Student: What is the starting design, and how does it sit on its target?

The target, elongation factor Tu from Streptomycetaceae: MSDEAAETAVDEPFLMSIVNVHALPDGGVALMGRVERGSLKEGDDVEIVGAGKSRVVKCAGIQDDRTARDDRPEKAVAVRLREVAAKDIEAGQVLAKPGSFTARTTFKASVYVLSADEGGRDISINESYRPKFVIREQIIDGSIKLPVGIESATPGESTDLTATLDREIVLVEGLGFAFLHGPGVVARGAVTEVVS

The starting minibinder: NDEDDEEFFKEARINYIVKRLVYRALLSRAVSIKIRDHKLKISARYTDDGKAVFTFTTKDGKKEFDNADDLKEALKDYFESQ

Predicted complex (target, then binder):
């Protein structure tokens, strides 16, 4: 996938997904992640958000990951943090400008239910359906609530819904996700509004 | 920031690539990534019954794996031999 030709909004608060975490020999951690918006430089304060209490630490270093250029990556970077142990940070959290993002569980979204021809499970969804959400580098259990008057969405249909995750993550409008049922994808969607 | 940092980031980059491949394949059913000026191609896809199939393709041929760890080892071996 190529980026749109649109300019990146440099003034937006920094936000980076965390994909993997590695302990450094001299203490601290190295993170590999994707920059979603904004910029970060060595010496900046950065906040770890998601999965429990947030912490503000200093960026001890950041560099572009040149390995991912061959696959046209989404701004892959390596970030060093000295004030964090590897056991205290995990994939699925984000690094962000301090005070700019809060972890939440509840969001509104638009989803499309896949038919079997589209590689889906050919399963309708309703409020008894308990999806596993593939979202922010994680699989998280949760629940859904359909709009008033909508009992179900069948394969080939789209629906709005409200989702509640079993744990907090940083949610932003446009964040993509999928529903799993057993080994297969049931639906794809994107966040339209963060609720709480 | 010397040779130890280079070796450390090499393994971290391999882990990153494989994790992204797996995650993107969950969202899209199949993803391919080309590395090193197209000298190396890796892919992941999910079958209709939800099993993952990974491929590793070089000028010497194509290998398939049924798990991400074997793909990581293939990548490690490839980069060490280069």
């Amino acid at each position: 996938m190529s980026d749109e030709a649109a300019e990146t909004a440099v003034d937006e608060p920094f936000l980076m997904s965390i994909v993997n975490v590695h302990a450094l020999p001299d203490g601290g951690v190295a993170l590999m992640g994707r920059v979603e918006r904004g910029s970060l430089k060595e010496g900046d304060d950065v906040e770890i958000v998601g999965a429990g209490k947030s912490r503000v630490v200093k960026c001890a270093g950041i560099q572009d990951d040149r390995t991912a250029r061959d696959d046209r990556p989404e701004k892959a970077v390596a970030v060093r943090l000295r004030e964090v142990a590897a056991k205290d940070i995990e994939a699925g959290q984000v690094l962000a400008k301090p005070g700019s993002f809060t972890a939440r569980t509840t969001f509104k979204a638009s989803v499309y239910v896949l038919s079997a021809d589209e590689g889906g499970r050919d399963i309708s969804i309703n409020e008894s359906y308990r999806p596993k959400f593939v979202i922010r580098e994680q699989i998280i259990d949760g629940s859904i609530k359909l709009p008033v008057g909508i009992e179900s969405a069948t394969p080939g249909e789209s629906t709005d819904l409200t989702a509640t995750l079993d744990r907090e993550i940083v949610l932003v409008e446009g964040l993509g996700f999928a529903f799993l049922h057993g080994p297969g994808v049931v639906a794809r969607g994107a966040v339209t509004e963060v609720v709480s | 920031n010397d040779e130890d940092d280079e070796e450390f980031f090499k393994e971290a980059r391999i882990n990153y690539i494989v994790k992204r491949l797996v995650y993107r394949a969950l969202l899209s059913r199949a993803v391919s990534i080309k590395i090193r000026d197209h000298k190396l191609k890796i892919s992941a896809r999910y079958t209709d019954d939800g099993k993952a199939v990974f491929t590793f393709t070089t000028k010497d041929g194509k290998k398939e794996f049924d798990n991400a760890d074997d793909l990581k080892e293939a990548l490690k071996d490839y980069f060490e031999s280069q």

Tutor: All structures and outcomes here are model predictions, untested by experiment. The binder lays its first helix across the target's strands. Its Phe8, Phe9, Ala12 and Tyr16 cover the area around the target's His22, Ala30 and Met32. Its Arg13 and Arg20 form salt bridges, and its Tyr23, Leu26 and Leu27 gather around the target's Val134. Each candidate is compared with the template, the best design so far.

Student: Assume p.Tyr16Ile were introduced. Is binding predicted to drop?

Tutor: Yes, sharply. The binder's Tyr16 lies against the target's Val19, Met32, Gly33, Arg34 and Ala76. With isoleucine, the model finds no reliable placement for the binder. A short, branched side chain probably cannot cover the ring's broad footprint.

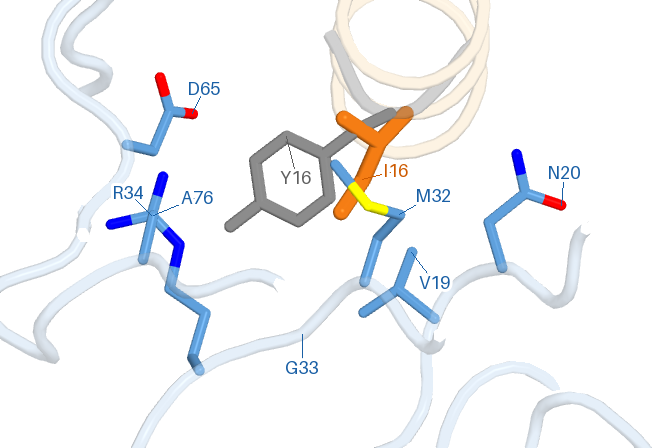
p.Tyr16Ile near the target's Val19, Met32 and Arg34, with the old side chain gray, the new one orange and target residues blue. The close-ups each come from a single predicted structure, whose polar contacts are dashed; the text counts only contacts that most of the models share.

Student: Does p.Ala12Leu strengthen the binder's predicted hold?

Tutor: Yes, predicted binding strengthens. Alanine touches the target's His22 and Met32. Leucine keeps the backbone hydrogen bond to the target's Asn20 and reaches Ala30, Leu31 and Met32, apparently filling spare hydrophobic space. This becomes the template.

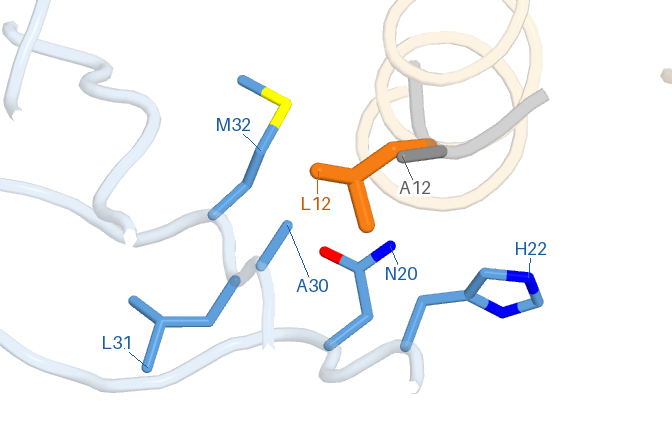
p.Ala12Leu beside the target's Ala30, Leu31 and Met32.

Student: Would p.Leu27Ala + p.Phe79His be predicted to bind less well than the template?

Tutor: Yes, far weaker binding is predicted. Alanine gives up leucine's packing against the target's Phe177 and Ala178, while histidine, in the binder's second helix, loses phenylalanine's contact with the target's Thr67. Either loss could be responsible.

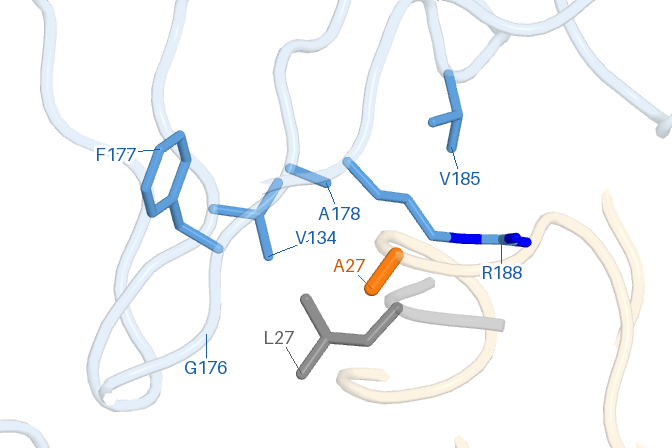
p.Leu27Ala facing the target's Phe177 and Ala178.

Student: With p.Tyr23Gln + p.Ile35Ser, is binding predicted to fall?

Tutor: Yes, steeply. The binder's Tyr23 rests on the target's Val134, Ile135 and Glu137 and hydrogen-bonds to the Arg136 backbone; glutamine offers only a hydrogen bond to Glu137. Serine, in the binder's first strand, loses isoleucine's contact with the target's Ala68. Both remove nonpolar surface, a plausible cost.

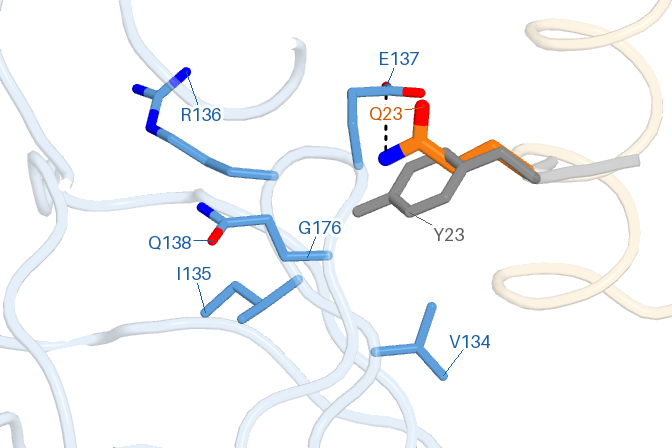
p.Tyr23Gln near the target's Val134, Arg136 and Glu137.

Student: Does p.Leu12Val + p.Tyr23Glu tighten the modelled hold?

Tutor: No, predicted binding weakens. Valine falls short of the target's Ala30 and Leu31. Glutamate loses the ring's contacts with the target's Val134 and Ile135, and although it bonds to the Glu137 backbone, it brings two negative charges together.

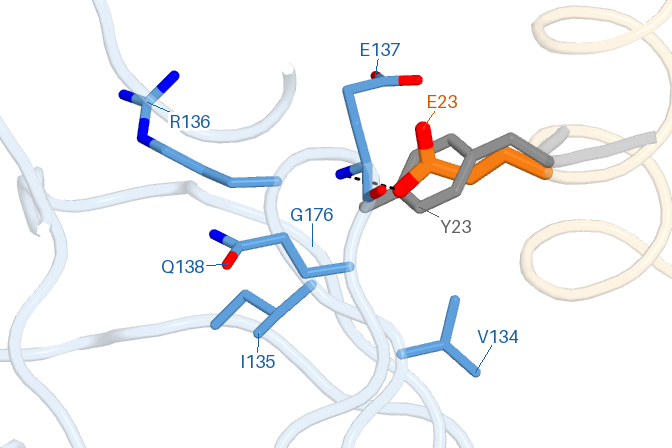
p.Tyr23Glu beside the target's Val134 and Glu137.

Student: Is weaker binding predicted for p.Leu12Phe + p.Arg13Gln?

Tutor: No, comparable binding is expected. Phenylalanine covers leucine's patch and also touches the target's Val21 and His22. Glutamine replaces arginine's salt bridge to the target's Asp65 with a hydrogen bond. Both may be tolerated, or a gain may offset a loss. The template stays.

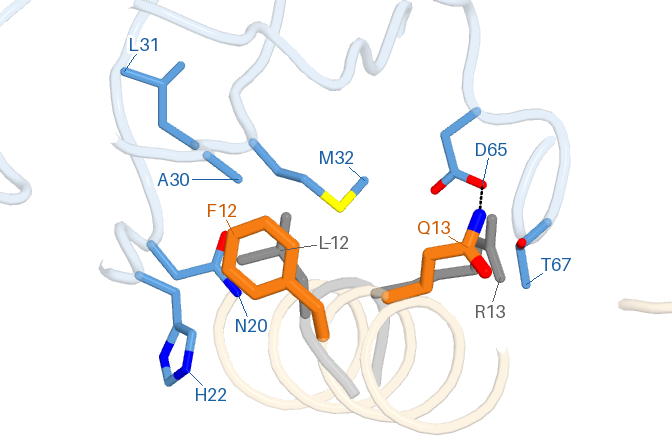
p.Leu12Phe + p.Arg13Gln near the target's His22, Met32 and Asp65.

Student: Suppose we take p.Leu12Val + p.Lys34Leu. Does predicted binding drop?

Tutor: Yes, a long way. Valine again misses the target's Ala30 and Leu31. In the binder's first strand, leucine loses lysine's salt bridge to the target's Asp71, making a backbone hydrogen bond with Arg69 instead. Both valine candidates fare poorly, though neither isolates its effect.

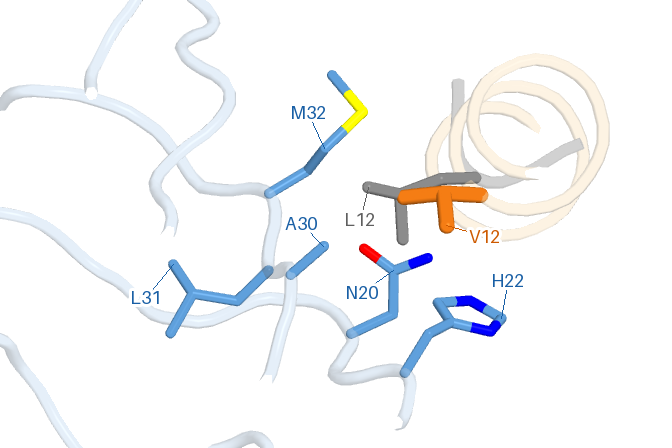
p.Leu12Val near the target's Ala30, Leu31 and Met32.

Student: Does p.Arg20Tyr + p.Ser28Glu strengthen the predicted hold?

Tutor: Yes, modelled binding improves. The binder's Arg20 forms salt bridges with the target's Glu74 and Glu137, but sits near the positive Arg34. Tyrosine lies against Arg34 and hydrogen-bonds to the target's Asp70. At the helix's end, serine only grazes the target's Arg188, whereas glutamate pairs with Arg72. Relieved repulsion and the new salt bridge may both help. Both substitutions join the template.

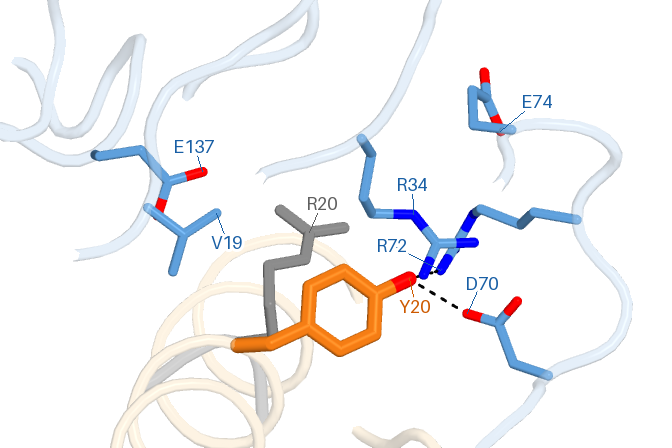
p.Arg20Tyr near the target's Arg34, Asp70 and Glu74.

Student: Would p.Leu27Ile + p.Ile33Ala be predicted to bind less well?

Tutor: Yes, much weaker binding is predicted, and the local contacts do not explain it. Isoleucine keeps leucine's partners, the target's Val134, Phe177 and Ala178, and binder position 33 hardly meets the target either way. Contacts fade farther off, at the binder's Phe8, Phe9 and Leu12, so the helix or fold may be disturbed.

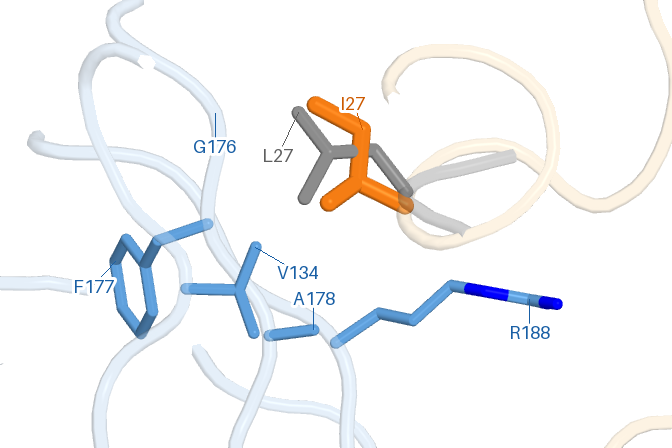
p.Leu27Ile against the target's Val134, Phe177 and Ala178.

Student: Assume p.Arg13Met. Is binding predicted to drop?

Tutor: Yes, it is predicted to drop. Arginine makes a salt bridge with the target's Asp65 and a hydrogen bond with Thr67. Methionine makes neither and lies against the target's Asp71, Arg72 and Pro73 instead. Together with the earlier glutamine candidate, this suggests that Asp65 favors a polar partner.

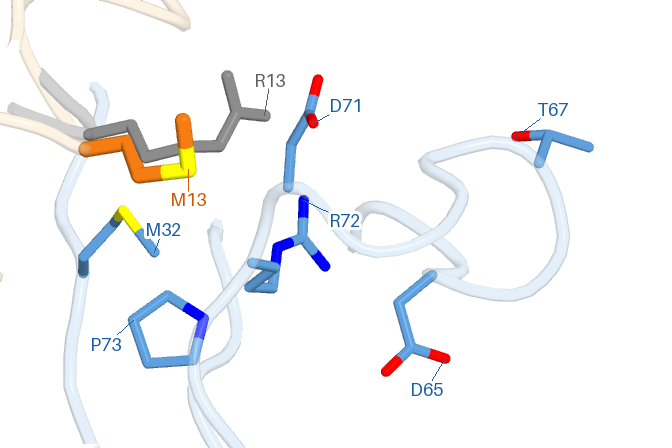
p.Arg13Met among the target's Asp65, Thr67 and Pro73.

Student: Does p.Leu12Tyr + p.Glu28Asp improve the modelled grip?

Tutor: No, computed binding weakens. Of leucine's partners, tyrosine keeps only the target's His22. Since phenylalanine fitted there earlier, the hydroxyl may be the obstacle. The shorter aspartate also loses the salt bridge to the target's Arg72, so the causes cannot be separated.

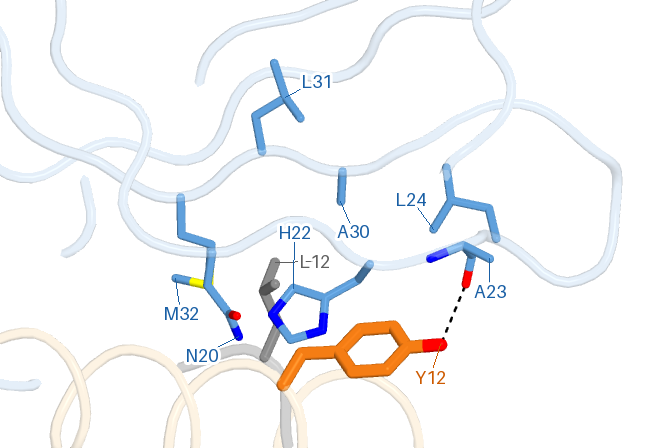
p.Leu12Tyr near the target's His22, Ala30 and Met32.

Student: Is the p.Leu26Tyr candidate predicted to bind less well?

Tutor: No, about equal binding is expected. Tyrosine keeps the contacts with the target's Val134 and Leu180 and the backbone hydrogen bond to Arg188, though it loses Val185. There seems to be room for a ring, but no benefit, so leucine stays.

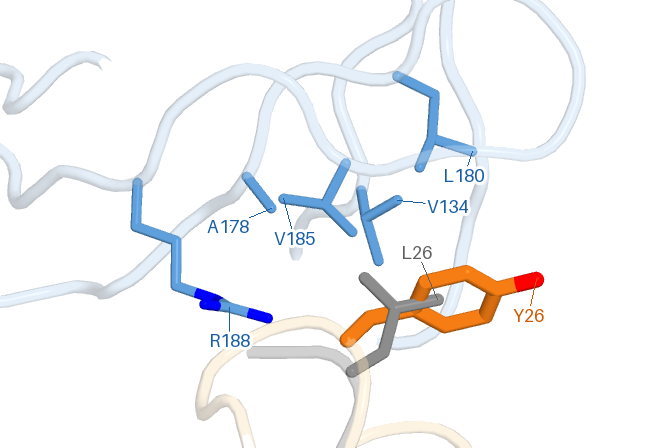
p.Leu26Tyr beside the target's Val134, Leu180 and Val185.

Student: With p.Phe8Leu, is binding predicted to decline?

Tutor: No, it is predicted to stay level. Leucine still touches the target's His22 and Leu24 while losing Ala23 and Ala30. A smaller hydrophobic group apparently suffices near the start of the helix. The template keeps phenylalanine.

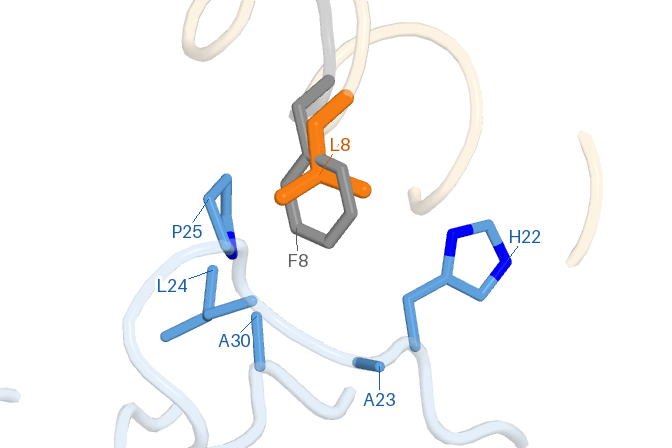
p.Phe8Leu near the target's His22 and Leu24.

Student: Does p.Leu27Glu + p.Asp48Trp strengthen the computed hold?

Tutor: No, predicted binding is far weaker. Glutamate still touches the target's Phe177 but loses Val134 and Ala178, and a charge probably suits this nonpolar patch badly. In a binder loop, tryptophan merely brushes the target's Gly119, where aspartate rested. Either substitution could contribute.

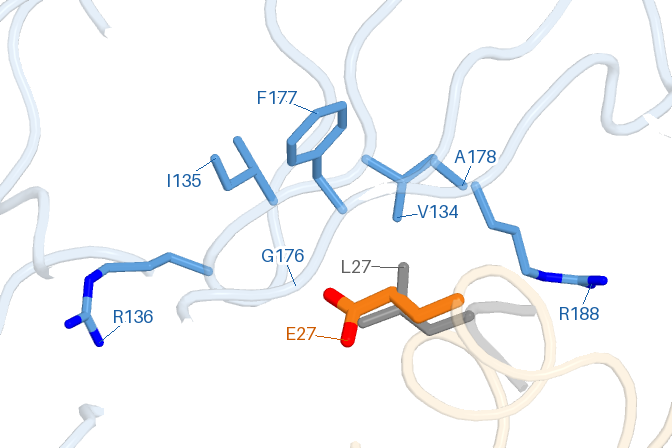
p.Leu27Glu facing the target's Val134, Phe177 and Ala178.

Student: Would weaker binding be predicted for p.Tyr46Arg + p.Gly50Asp?

Tutor: No, similar binding is predicted. In the binder's second strand, arginine keeps tyrosine's hydrogen bond to the target's Pro183 backbone but loses Val185. In the third, aspartate adds a salt bridge to the target's Arg121, where glycine had little contact. The exchange brings no net gain and is not kept.

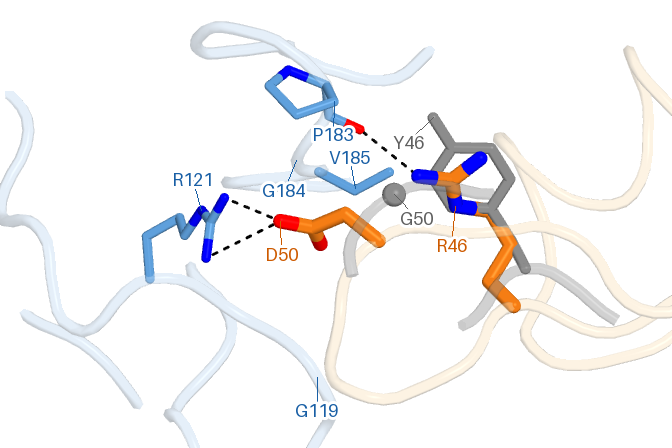
p.Tyr46Arg + p.Gly50Asp near the target's Arg121, Pro183 and Val185.

Student: Assume p.Ile17Met + p.Lys34Asp. Is binding predicted to drop?

Tutor: No, it is predicted to hold steady. Methionine keeps isoleucine's contact with the target's Ala68 and adds Thr67. In this template, binder position 34 meets the target's Arg69 backbone to backbone, which may be why reversing its charge seems tolerated. The template is unchanged.

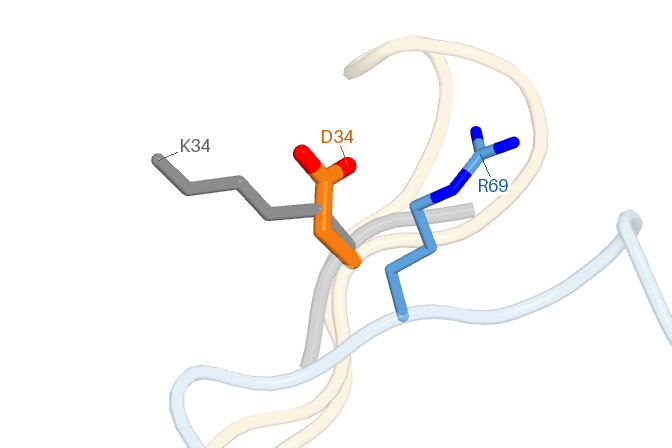
p.Lys34Asp beside the target's Arg69.

Student: Which design comes out best overall?

Tutor: The one carrying p.Ala12Leu + p.Arg20Tyr + p.Ser28Glu. It is predicted to bind far better than the start, with a confidently modelled interface.

Its sequence: NDEDDEEFFKELRINYIVKYLVYRALLERAVSIKIRDHKLKISARYTDDGKAVFTFTTKDGKKEFDNADDLKEALKDYFESQ

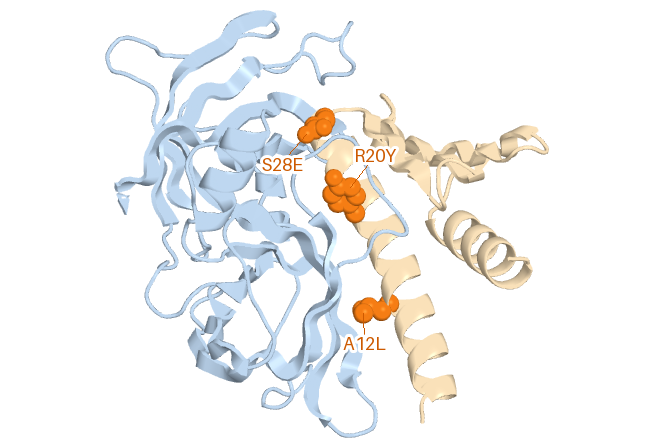
The final complex, with the target pale blue, the binder pale orange and side chains that differ from the start as orange spheres.

Student: So what does this target want from a binder?

Tutor: The predictions favor a helix with hydrophobic anchors and well-matched polar neighbors. Single substitutions give the clearest evidence: leucine at binder position 12 against the target's Ala30, Leu31 and Met32, tyrosine at 16 over the target's Val19 and Met32, and arginine at 13 for the target's Asp65.

Paired substitutions, with less certainty, favor keeping the binder's Tyr23 and Leu27 on the patch around the target's Val134, and placing Tyr20 and Glu28 by the target's Arg34 and Arg72 respectively. Binder positions 8 and 26 accept some change in size, while 17, 46 and 50 appear permissive.

The predictions argue against isoleucine at 16 and methionine at 13 and, more tentatively, against valine or tyrosine at 12, glutamine or glutamate at 23, and shrinking, beta-branching or charging the side chain at 27.